Student: A leucine on a helix stands out at this site on a putative cytoplasmic protein from Salmonella enterica. How do substitutions in a nanobody against it fare?

The target sequence is: MHAFKLNQPVPELQPVGSVSLLGALPTEGDPQVAVAMIYGKPEDVFTCGLFSSTRGGFTMIYPFTEHATVLEGEVELTVAGQEPIRFSPGDSWFC

The starting nanobody is: DVQLQASGGGSVQAGGSLRLSCVASQNTDYFYLVGWYRQVPGSQRERVALIFFWRTYLAGSVEGRFTISRDNAKNSIYLQMNNLKPEDSAVYYCRAIPNQDYWGQGTQVTVSS

Folding the sequences together gives this model.
Amino acid sequence: MHAFKLNQPVPELQPVGSVSLLGALPTEGDPQVAVAMIYGKPEDVFTCGLFSSTRGGFTMIYPFTEHATVLEGEVELTVAGQEPIRFSPGDSWFC
Amino acid sequence: DVQLQASGGGSVQAGGSLRLSCVASQNTDYFYLVGWYRQVPGSQRERVALIFFWRTYLAGSVEGRFTISRDNAKNSIYLQMNNLKPEDSAVYYCRAIPNQDYWGQGTQVTVSS
Repeated sequence: MHAFKLNQPVPELQPVGSVSLLGALPTEGDPQVAVAMIYGKPEDVFTCGLFSSTRGGFTMIYPFTEHATVLEGEVELTVAGQEPIRFSPGDSWFC
Repeated sequence: DVQLQASGGGSVQAGGSLRLSCVASQNTDYFYLVGWYRQVPGSQRERVALIFFWRTYLAGSVEGRFTISRDNAKNSIYLQMNNLKPEDSAVYYCRAIPNQDYWGQGTQVTVSS
């Protein structure tokens, strides 16, 4: 079992670099991202990982289905054509 | 613990080609970041090419000339370098992240005019 509790330590994330390396387009600043893979290979249909970004903004086209939960910080997501939604620690989305 | 062994460097005339290889000491199926960096003496190591999951990055100075690839069946990462220029001369290091950051020992590329 891999459990992630609010305000508890998580596995160390490895710095990757600018969010642009993931195919994202920065819209504010140049966010730097870090990742830890928890389950699965990069090309598996079913994977689980941890993701972090420094402050800023970007747009990205996701080629996959995602369920995610905020563990720390705040994020605002805007799906094209929809109003922005703000997420705080404990909040989740599915898309 | 992962060890990365870089090879394939050498001396070549401008306009020539080289293929760098980086062999990992273990299965690379779980490597979610692999790449190549280069360094000239007195400068910081610079990013040349990366594969992050299925996405590929190439530095602007090498785009159209270099290609990064991986072959998990051979536990290997490659950098194909075409139309080489004297400014491409450097020590090239491979990098990989399965669960922590690993670096190869480097391989020298020297391009003469």

Tutor: That leucine is target L21, with numbering sequential along each chain rather than by an antibody scheme. All structures and outcomes here are computed, with no affinity measured. Each mutant builds on the best design so far, the incumbent, and is compared with it.

Student: Take L to T at position 33 and W to D at position 54. Binder L33 touches target V16, while W54 has no consistent partner.

Tutor: The mutant ranks worse, and its placement is uncertain. Both substitutions trade hydrophobic bulk for polarity, and either could be responsible.

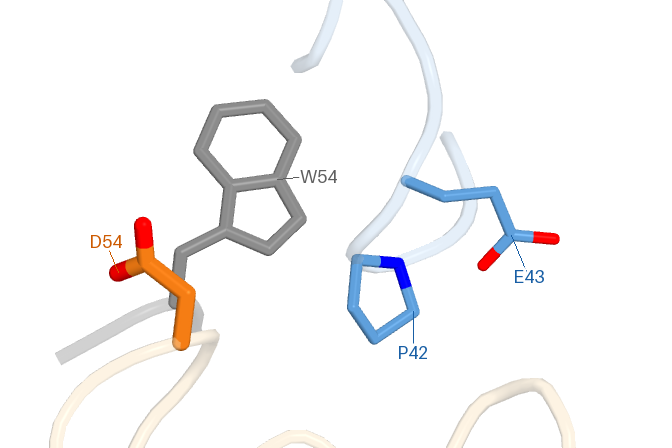
W to D at position 54 near target P42 and E43, with the old side chain gray, the new one orange and target residues blue. Each close-up shows one of several predicted models, with close polar atoms joined by dashes; a bond that most other predictions lack is treated as absent in the text.

Student: What about D to S at position 29, Q to R at 100 and D to N at 101? The first rests against target K41; the others graze Q14.

Tutor: This is a better predicted binder and becomes the incumbent. Those contacts persist, and binder Y30 loses target G40. Shedding negative charge may suit this acidic target, but no single substitution can be credited.

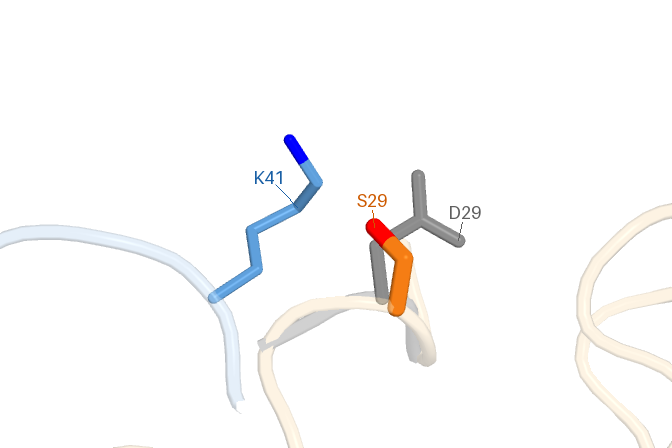
D to S at position 29 beside target K41.

Student: And S to T at position 29, F to Y at 52 and F to W at 53? Binder S29 meets target K41, F52 meets V16, L21, L22 and V35, and F53 meets V35, M37 and P42.

Tutor: It is predicted to bind far more weakly, with no reliable pose. The hydrophobic surface may not accommodate an added hydroxyl or a larger ring.

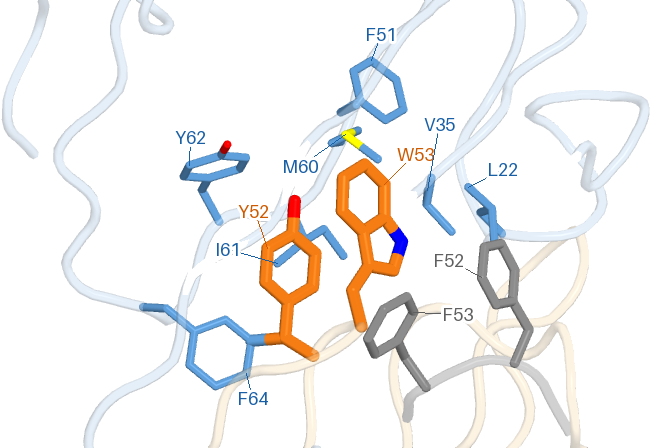
F to W at position 53 and F to Y at 52, with target residues including L22, V35 and F64.

Student: How about L to G at position 33 alone, where the leucine touches target V16?

Tutor: The predicted effect is strongly negative, and the binder finds no dependable placement. Glycine removes the side chain and loosens the backbone, so L33 probably supplies hydrophobic contact, loop support or both.

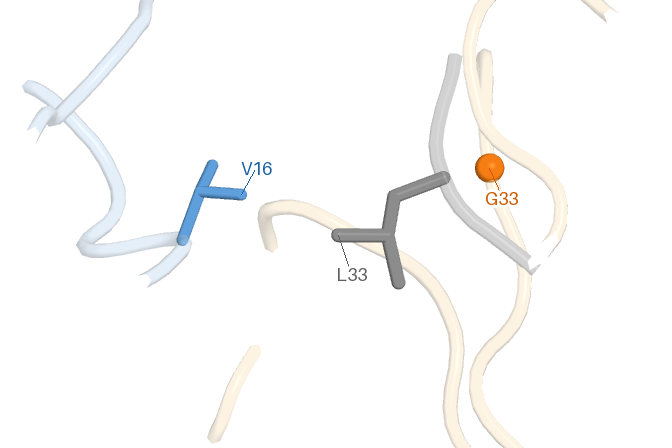
L to G at position 33 near target V16, overlaid on the incumbent's pose.

Student: Consider F to R at position 53 and W to M at 54. In this incumbent, F53 covers target V35, M37 and P42, and W54 reaches L22, P63 and F64.

Tutor: The pair is expected to reduce affinity. Binder R53 hydrogen bonds to target T47, M54 lies against P42 and E43, and F52 loses L21. One polar link seems a poor exchange for the aromatic contacts.

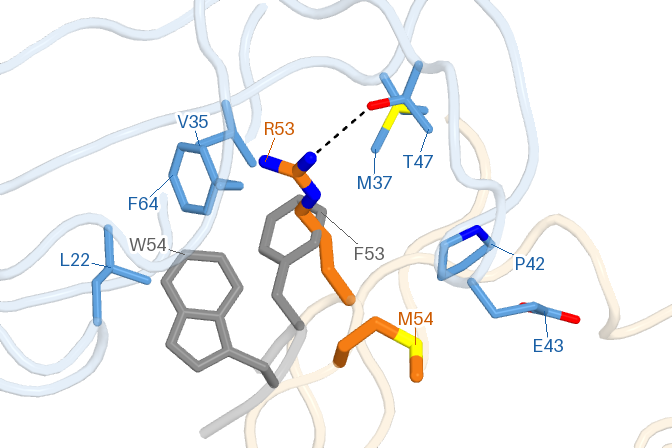
F to R at position 53 and W to M at 54, with target V35, M37, P42, E43 and T47.

Student: What of Y to T at position 30, by target K41, with F to M at 52, on the patch around target L22?

Tutor: It is a much poorer predicted binder, without a trustworthy pose. Flexible methionine may replace a flat ring badly, though the loss of tyrosine could also matter.

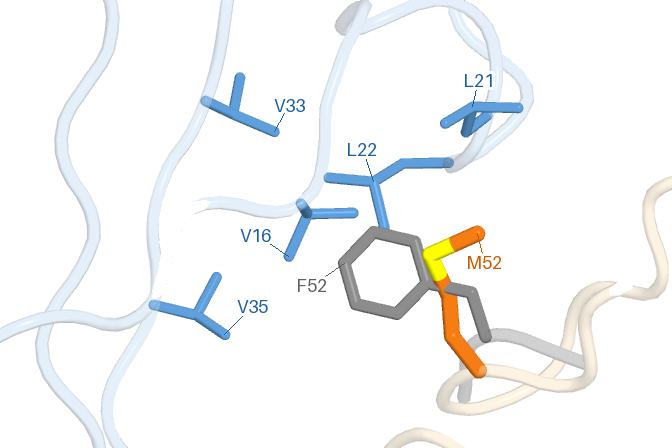
F to M at position 52 among target V16, L21, L22 and V35.

Student: Suppose F to R at position 31, W to I at 54 and I to T at 97. Binder F31 brushes target P42, W54 meets L22, P63 and F64, and I97 meets Q14.

Tutor: That ranks far worse, and no convincing complex emerges. All three CDR loops lose hydrophobic bulk, so the cause cannot be localized.

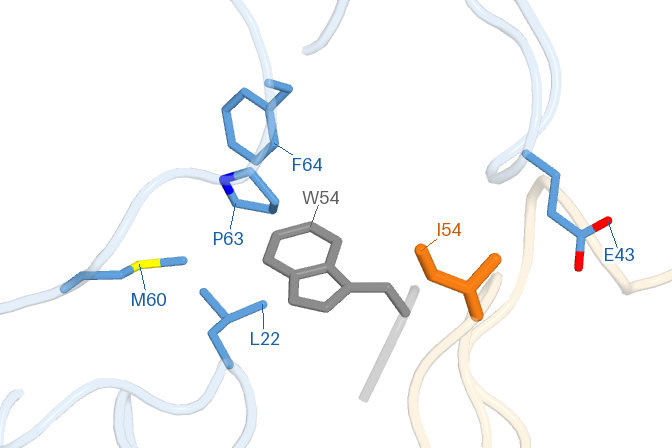
W to I at position 54 near target L22, P63 and F64, overlaid on the incumbent's pose.

Student: And S to G at position 29, beside target K41, with R to Y at 100, which only skims Q14?

Tutor: The mutant is predicted to bind much more weakly, its position unresolved. Such peripheral contacts don't explain the drop; loop flexibility or lost positive charge might.

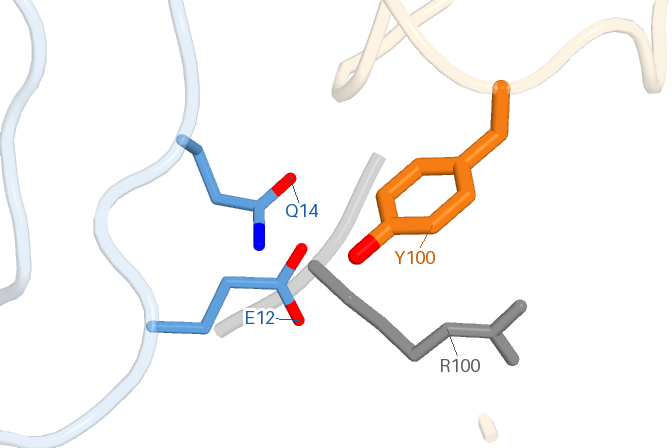
R to Y at position 100 near target E12 and Q14, overlaid on the incumbent's pose.

Student: Take Y to K at position 30, Y to G at 32 and R to K at 100. Binder Y30 touches target K41 and R100 grazes Q14. Y32 covers V35, M37 and P42 and hydrogen bonds to the V35 backbone.

Tutor: The predicted effect is severely negative, with no credible pose. Deleting the well-connected ring at 32 is a plausible cause, though lysine at 30 could also repel target K41.

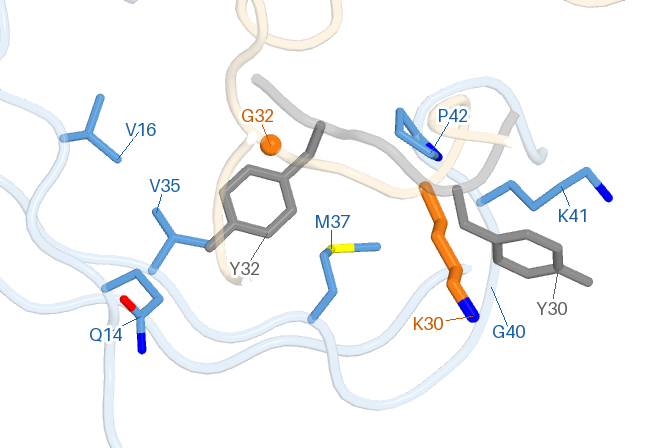
Y to G at position 32 and Y to K at 30 near target V35, M37, K41 and P42, overlaid on the incumbent's pose.

Student: What about F to I at position 52, on the hydrophobic patch, and R to G at 95, whose arginine hydrogen bonds to the target P15 backbone?

Tutor: This is expected to reduce affinity sharply, and the docking is unreliable. A ring and a polar anchor disappear together, and either loss may suffice.

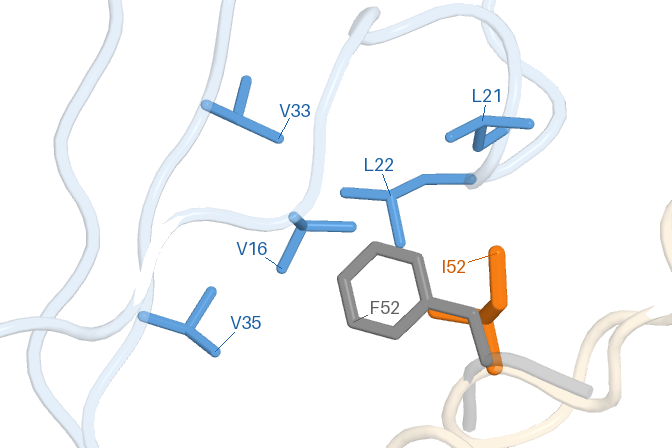
F to I at position 52 among target V16, L21, L22 and V35.

Student: How does Y to F at position 30 fare with Y to E at 57? Those tyrosines touch target K41 and L21, respectively.

Tutor: It ranks about the same, so the incumbent stays. Both contacts survive, and binder R55 gains a hydrogen bond to the target L21 backbone. Neither hydroxyl appears essential here, although opposing effects could cancel.

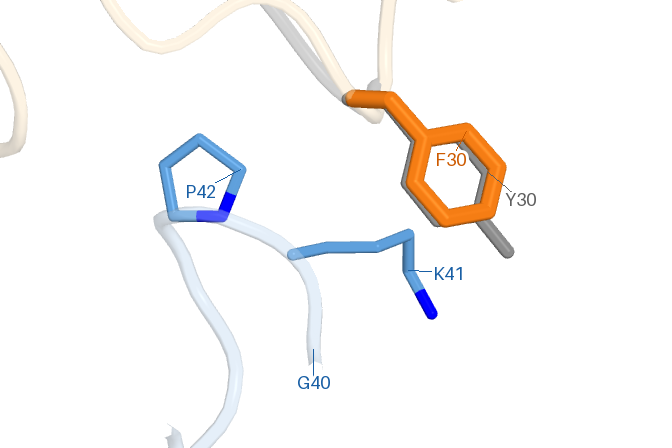
Y to F at position 30 beside target G40, K41 and P42.

Student: And Y to G at position 30 with Y to D at 32, the rings that meet target K41 and the V35, M37 and P42 patch?

Tutor: That is a far poorer predicted binder, with no settled pose. CDR1 loses both rings, and aspartate is probably costly to bury against nonpolar side chains.

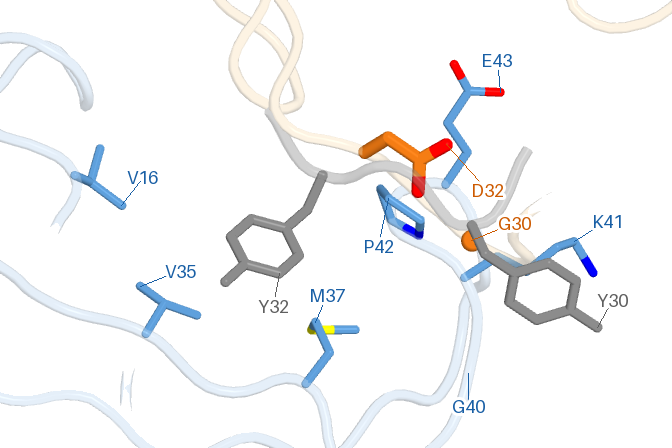
Y to D at position 32 and Y to G at 30 near target V35, M37, K41 and P42, overlaid on the incumbent's pose.

Student: Consider Y to R at position 30, F to K at 52 and I to T at 97. The originals contact target K41, the L22 patch and Q14, in that order.

Tutor: It ranks much worse and cannot be placed with confidence. Lysine would put a charge among leucines and valines. Every replacement of F52 fares badly, although always alongside other substitutions.

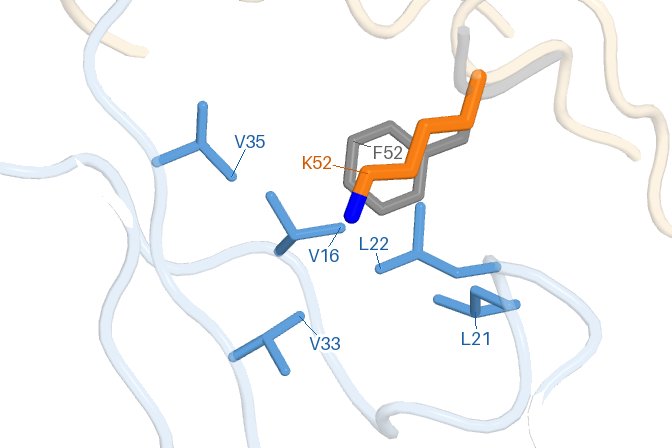
F to K at position 52 among target V16, L21, L22 and V35, overlaid on the incumbent's pose.

Student: What about P to S at position 98? That proline makes no lasting target contact.

Tutor: The mutant is predicted to bind more tightly and takes over as incumbent. Binder S98 only brushes target Q14, which hardly explains the gain. Releasing proline's backbone constraint may let CDR3 settle better.

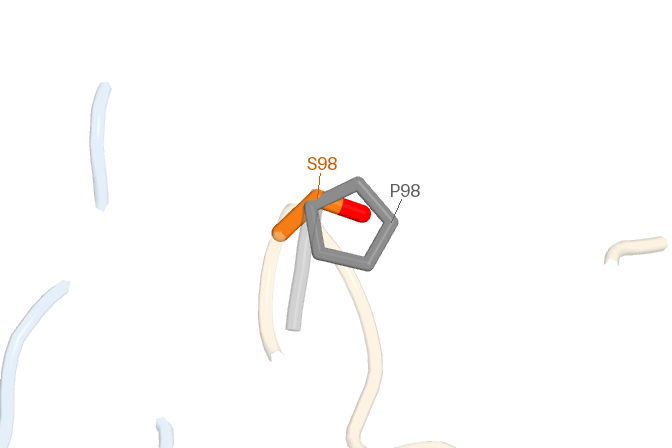
P to S at position 98, with no target residue close enough to be drawn.

Student: Take S to A at position 29 and Y to F at 30, both against target K41.

Tutor: The predicted effect is negative, though both still touch K41. Phenylalanine at 30 is tolerated in an earlier pairing, which casts some suspicion on alanine, but the contacts don't settle it.

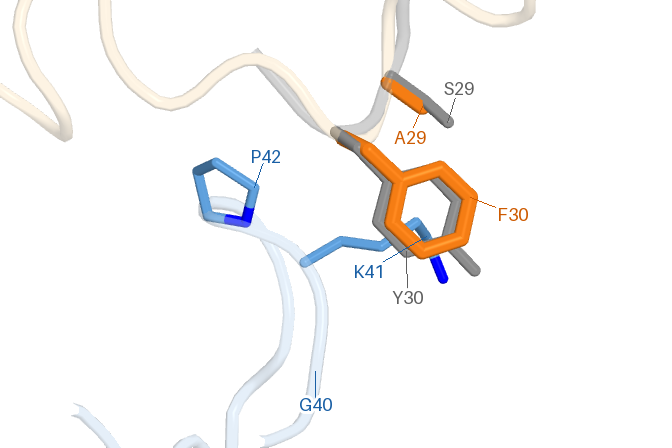
Y to F at position 30 and S to A at 29 beside target G40, K41 and P42.

Student: And R to Q at position 55, where the arginine lies along target L22 and G23?

Tutor: Predicted affinity is essentially unchanged, and the substitution is not kept. Glutamine holds the same contacts, suggesting that the charge is dispensable here.

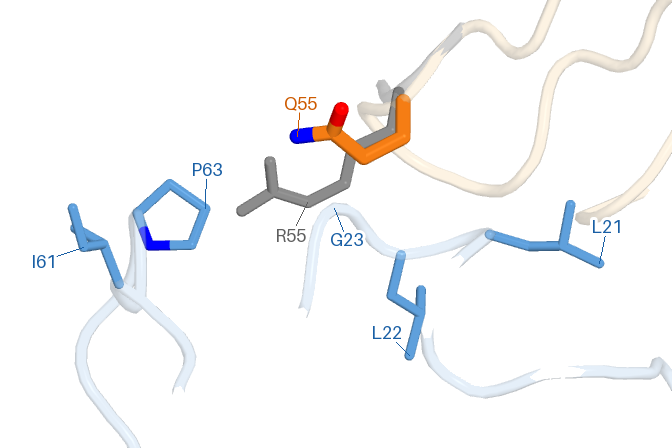
R to Q at position 55 near target L21, L22 and G23.

Student: Suppose Y to R at position 57, against target L21, and N to D at 101, at the fringe of Q14.

Tutor: This is a poorer predicted binder. R57 keeps target L21 and hydrogen bonds to the S20 backbone, while D101 skims Q14 and P15. Restoring the negative charge may hurt, but the arginine could too.

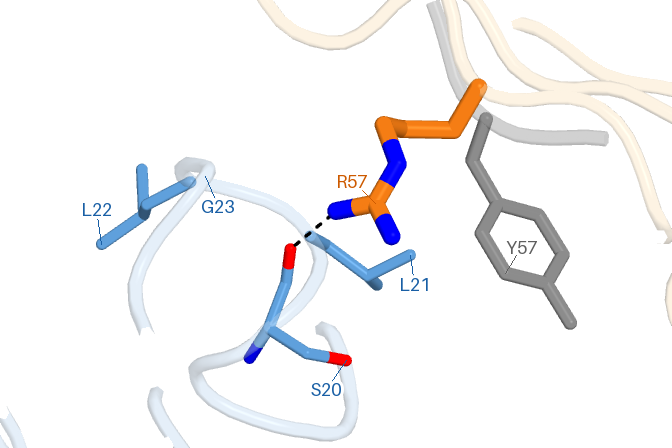
Y to R at position 57 near target S20, L21 and L22.

Student: What of Y to D at position 30 alone, where the ring rests on target K41?

Tutor: It is predicted to bind more weakly. Binder D30 forms a salt bridge with K41, but S29 loses touch with that lysine. An exposed ion pair may be worth less than a ring along lysine's hydrocarbon stem.

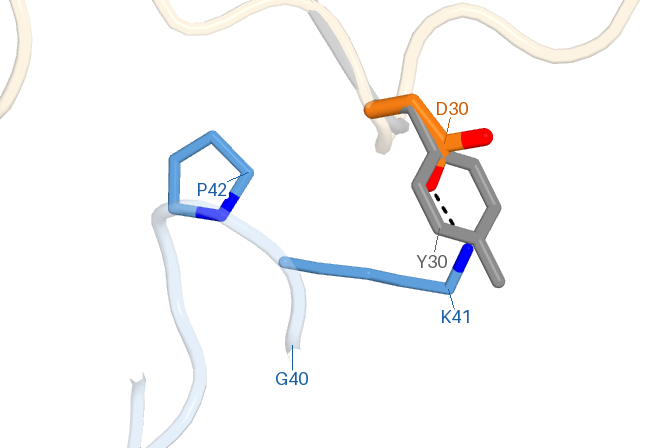
Y to D at position 30 beside target G40, K41 and P42.

Student: How about Y to F at position 32 and W to R at 54? Binder Y32 has its hydrophobic contacts and its hydrogen bond to target V35; W54 has no steady partner in this incumbent.

Tutor: The pair is expected to enhance affinity greatly and becomes the incumbent. F32 keeps target V35, M37 and P42 without the hydrogen bond, and R54 lies against E43. Binder R47 and Y57 gain hydrogen bonds to the backbones of target L21 and L22, respectively, and R55 reaches P63. Binder S29 lets go of K41, and F52 of V16 and L21. Arginine may complement the acidic loop while phenylalanine allows a shifted fit, but their contributions are not separated.

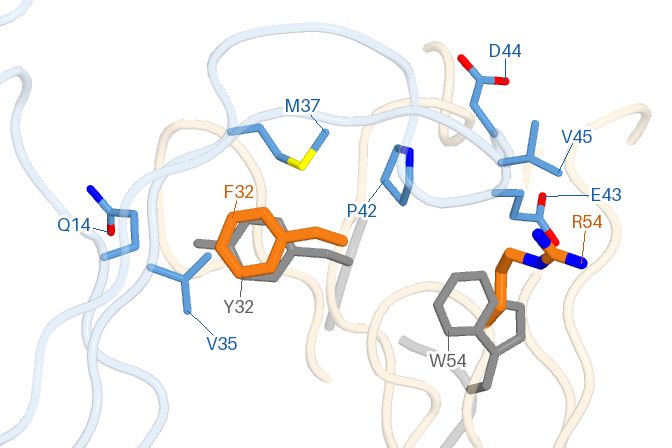
Y to F at position 32 and W to R at 54, with target V35, M37, P42, E43 and D44.

Student: Which design is best overall?

Tutor: That one, which ranks far better than the start and has a confidently modelled interface. It carries S29, F32, R54, S98, R100 and N101.

Its sequence is: DVQLQASGGGSVQAGGSLRLSCVASQNTSYFFLVGWYRQVPGSQRERVALIFFRRTYLAGSVEGRFTISRDNAKNSIYLQMNNLKPEDSAVYYCRAISNRNYWGQGTQVTVSS

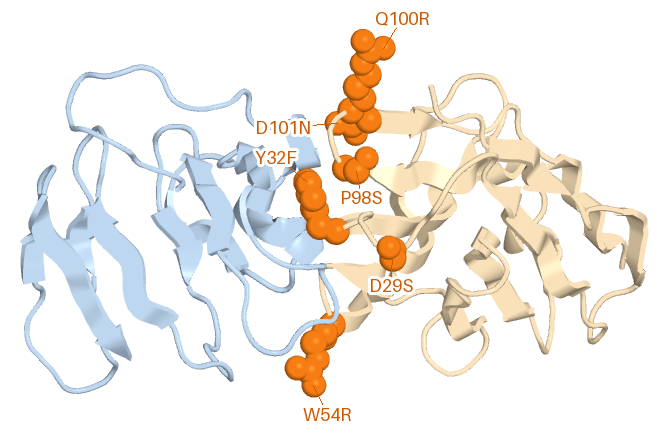
The whole final complex, with the target pale blue, the binder pale orange and side chains that differ from the start as orange spheres.

Student: So what does this target want from a binder?

Tutor: The predictions favor a hydrophobic center: binder F32 and F53 over target V35, M37 and P42, F52 against L22 and V35, and L33 on V16. Framework R47 and L50 meet target L21, and an aromatic residue at 30 suits K41.

Around that center, they favor backbone hydrogen bonds, from binder R47 to target L21, Y57 to L22, and R95 to P15 and V16. Binder R54 and N72 meet target E43. In CDR3, serine is preferred to proline at 98, while I97, N99 and N101 engage target Q14. Position 55 seems more forgiving, accepting glutamine in an earlier incumbent.

They argue against glycine at 33, aspartate at 30 and, less certainly because those substitutions come in combinations, charges or altered ring size at 32, 52 and 53. A new salt bridge or hydrogen bond does not by itself make a better predicted binder.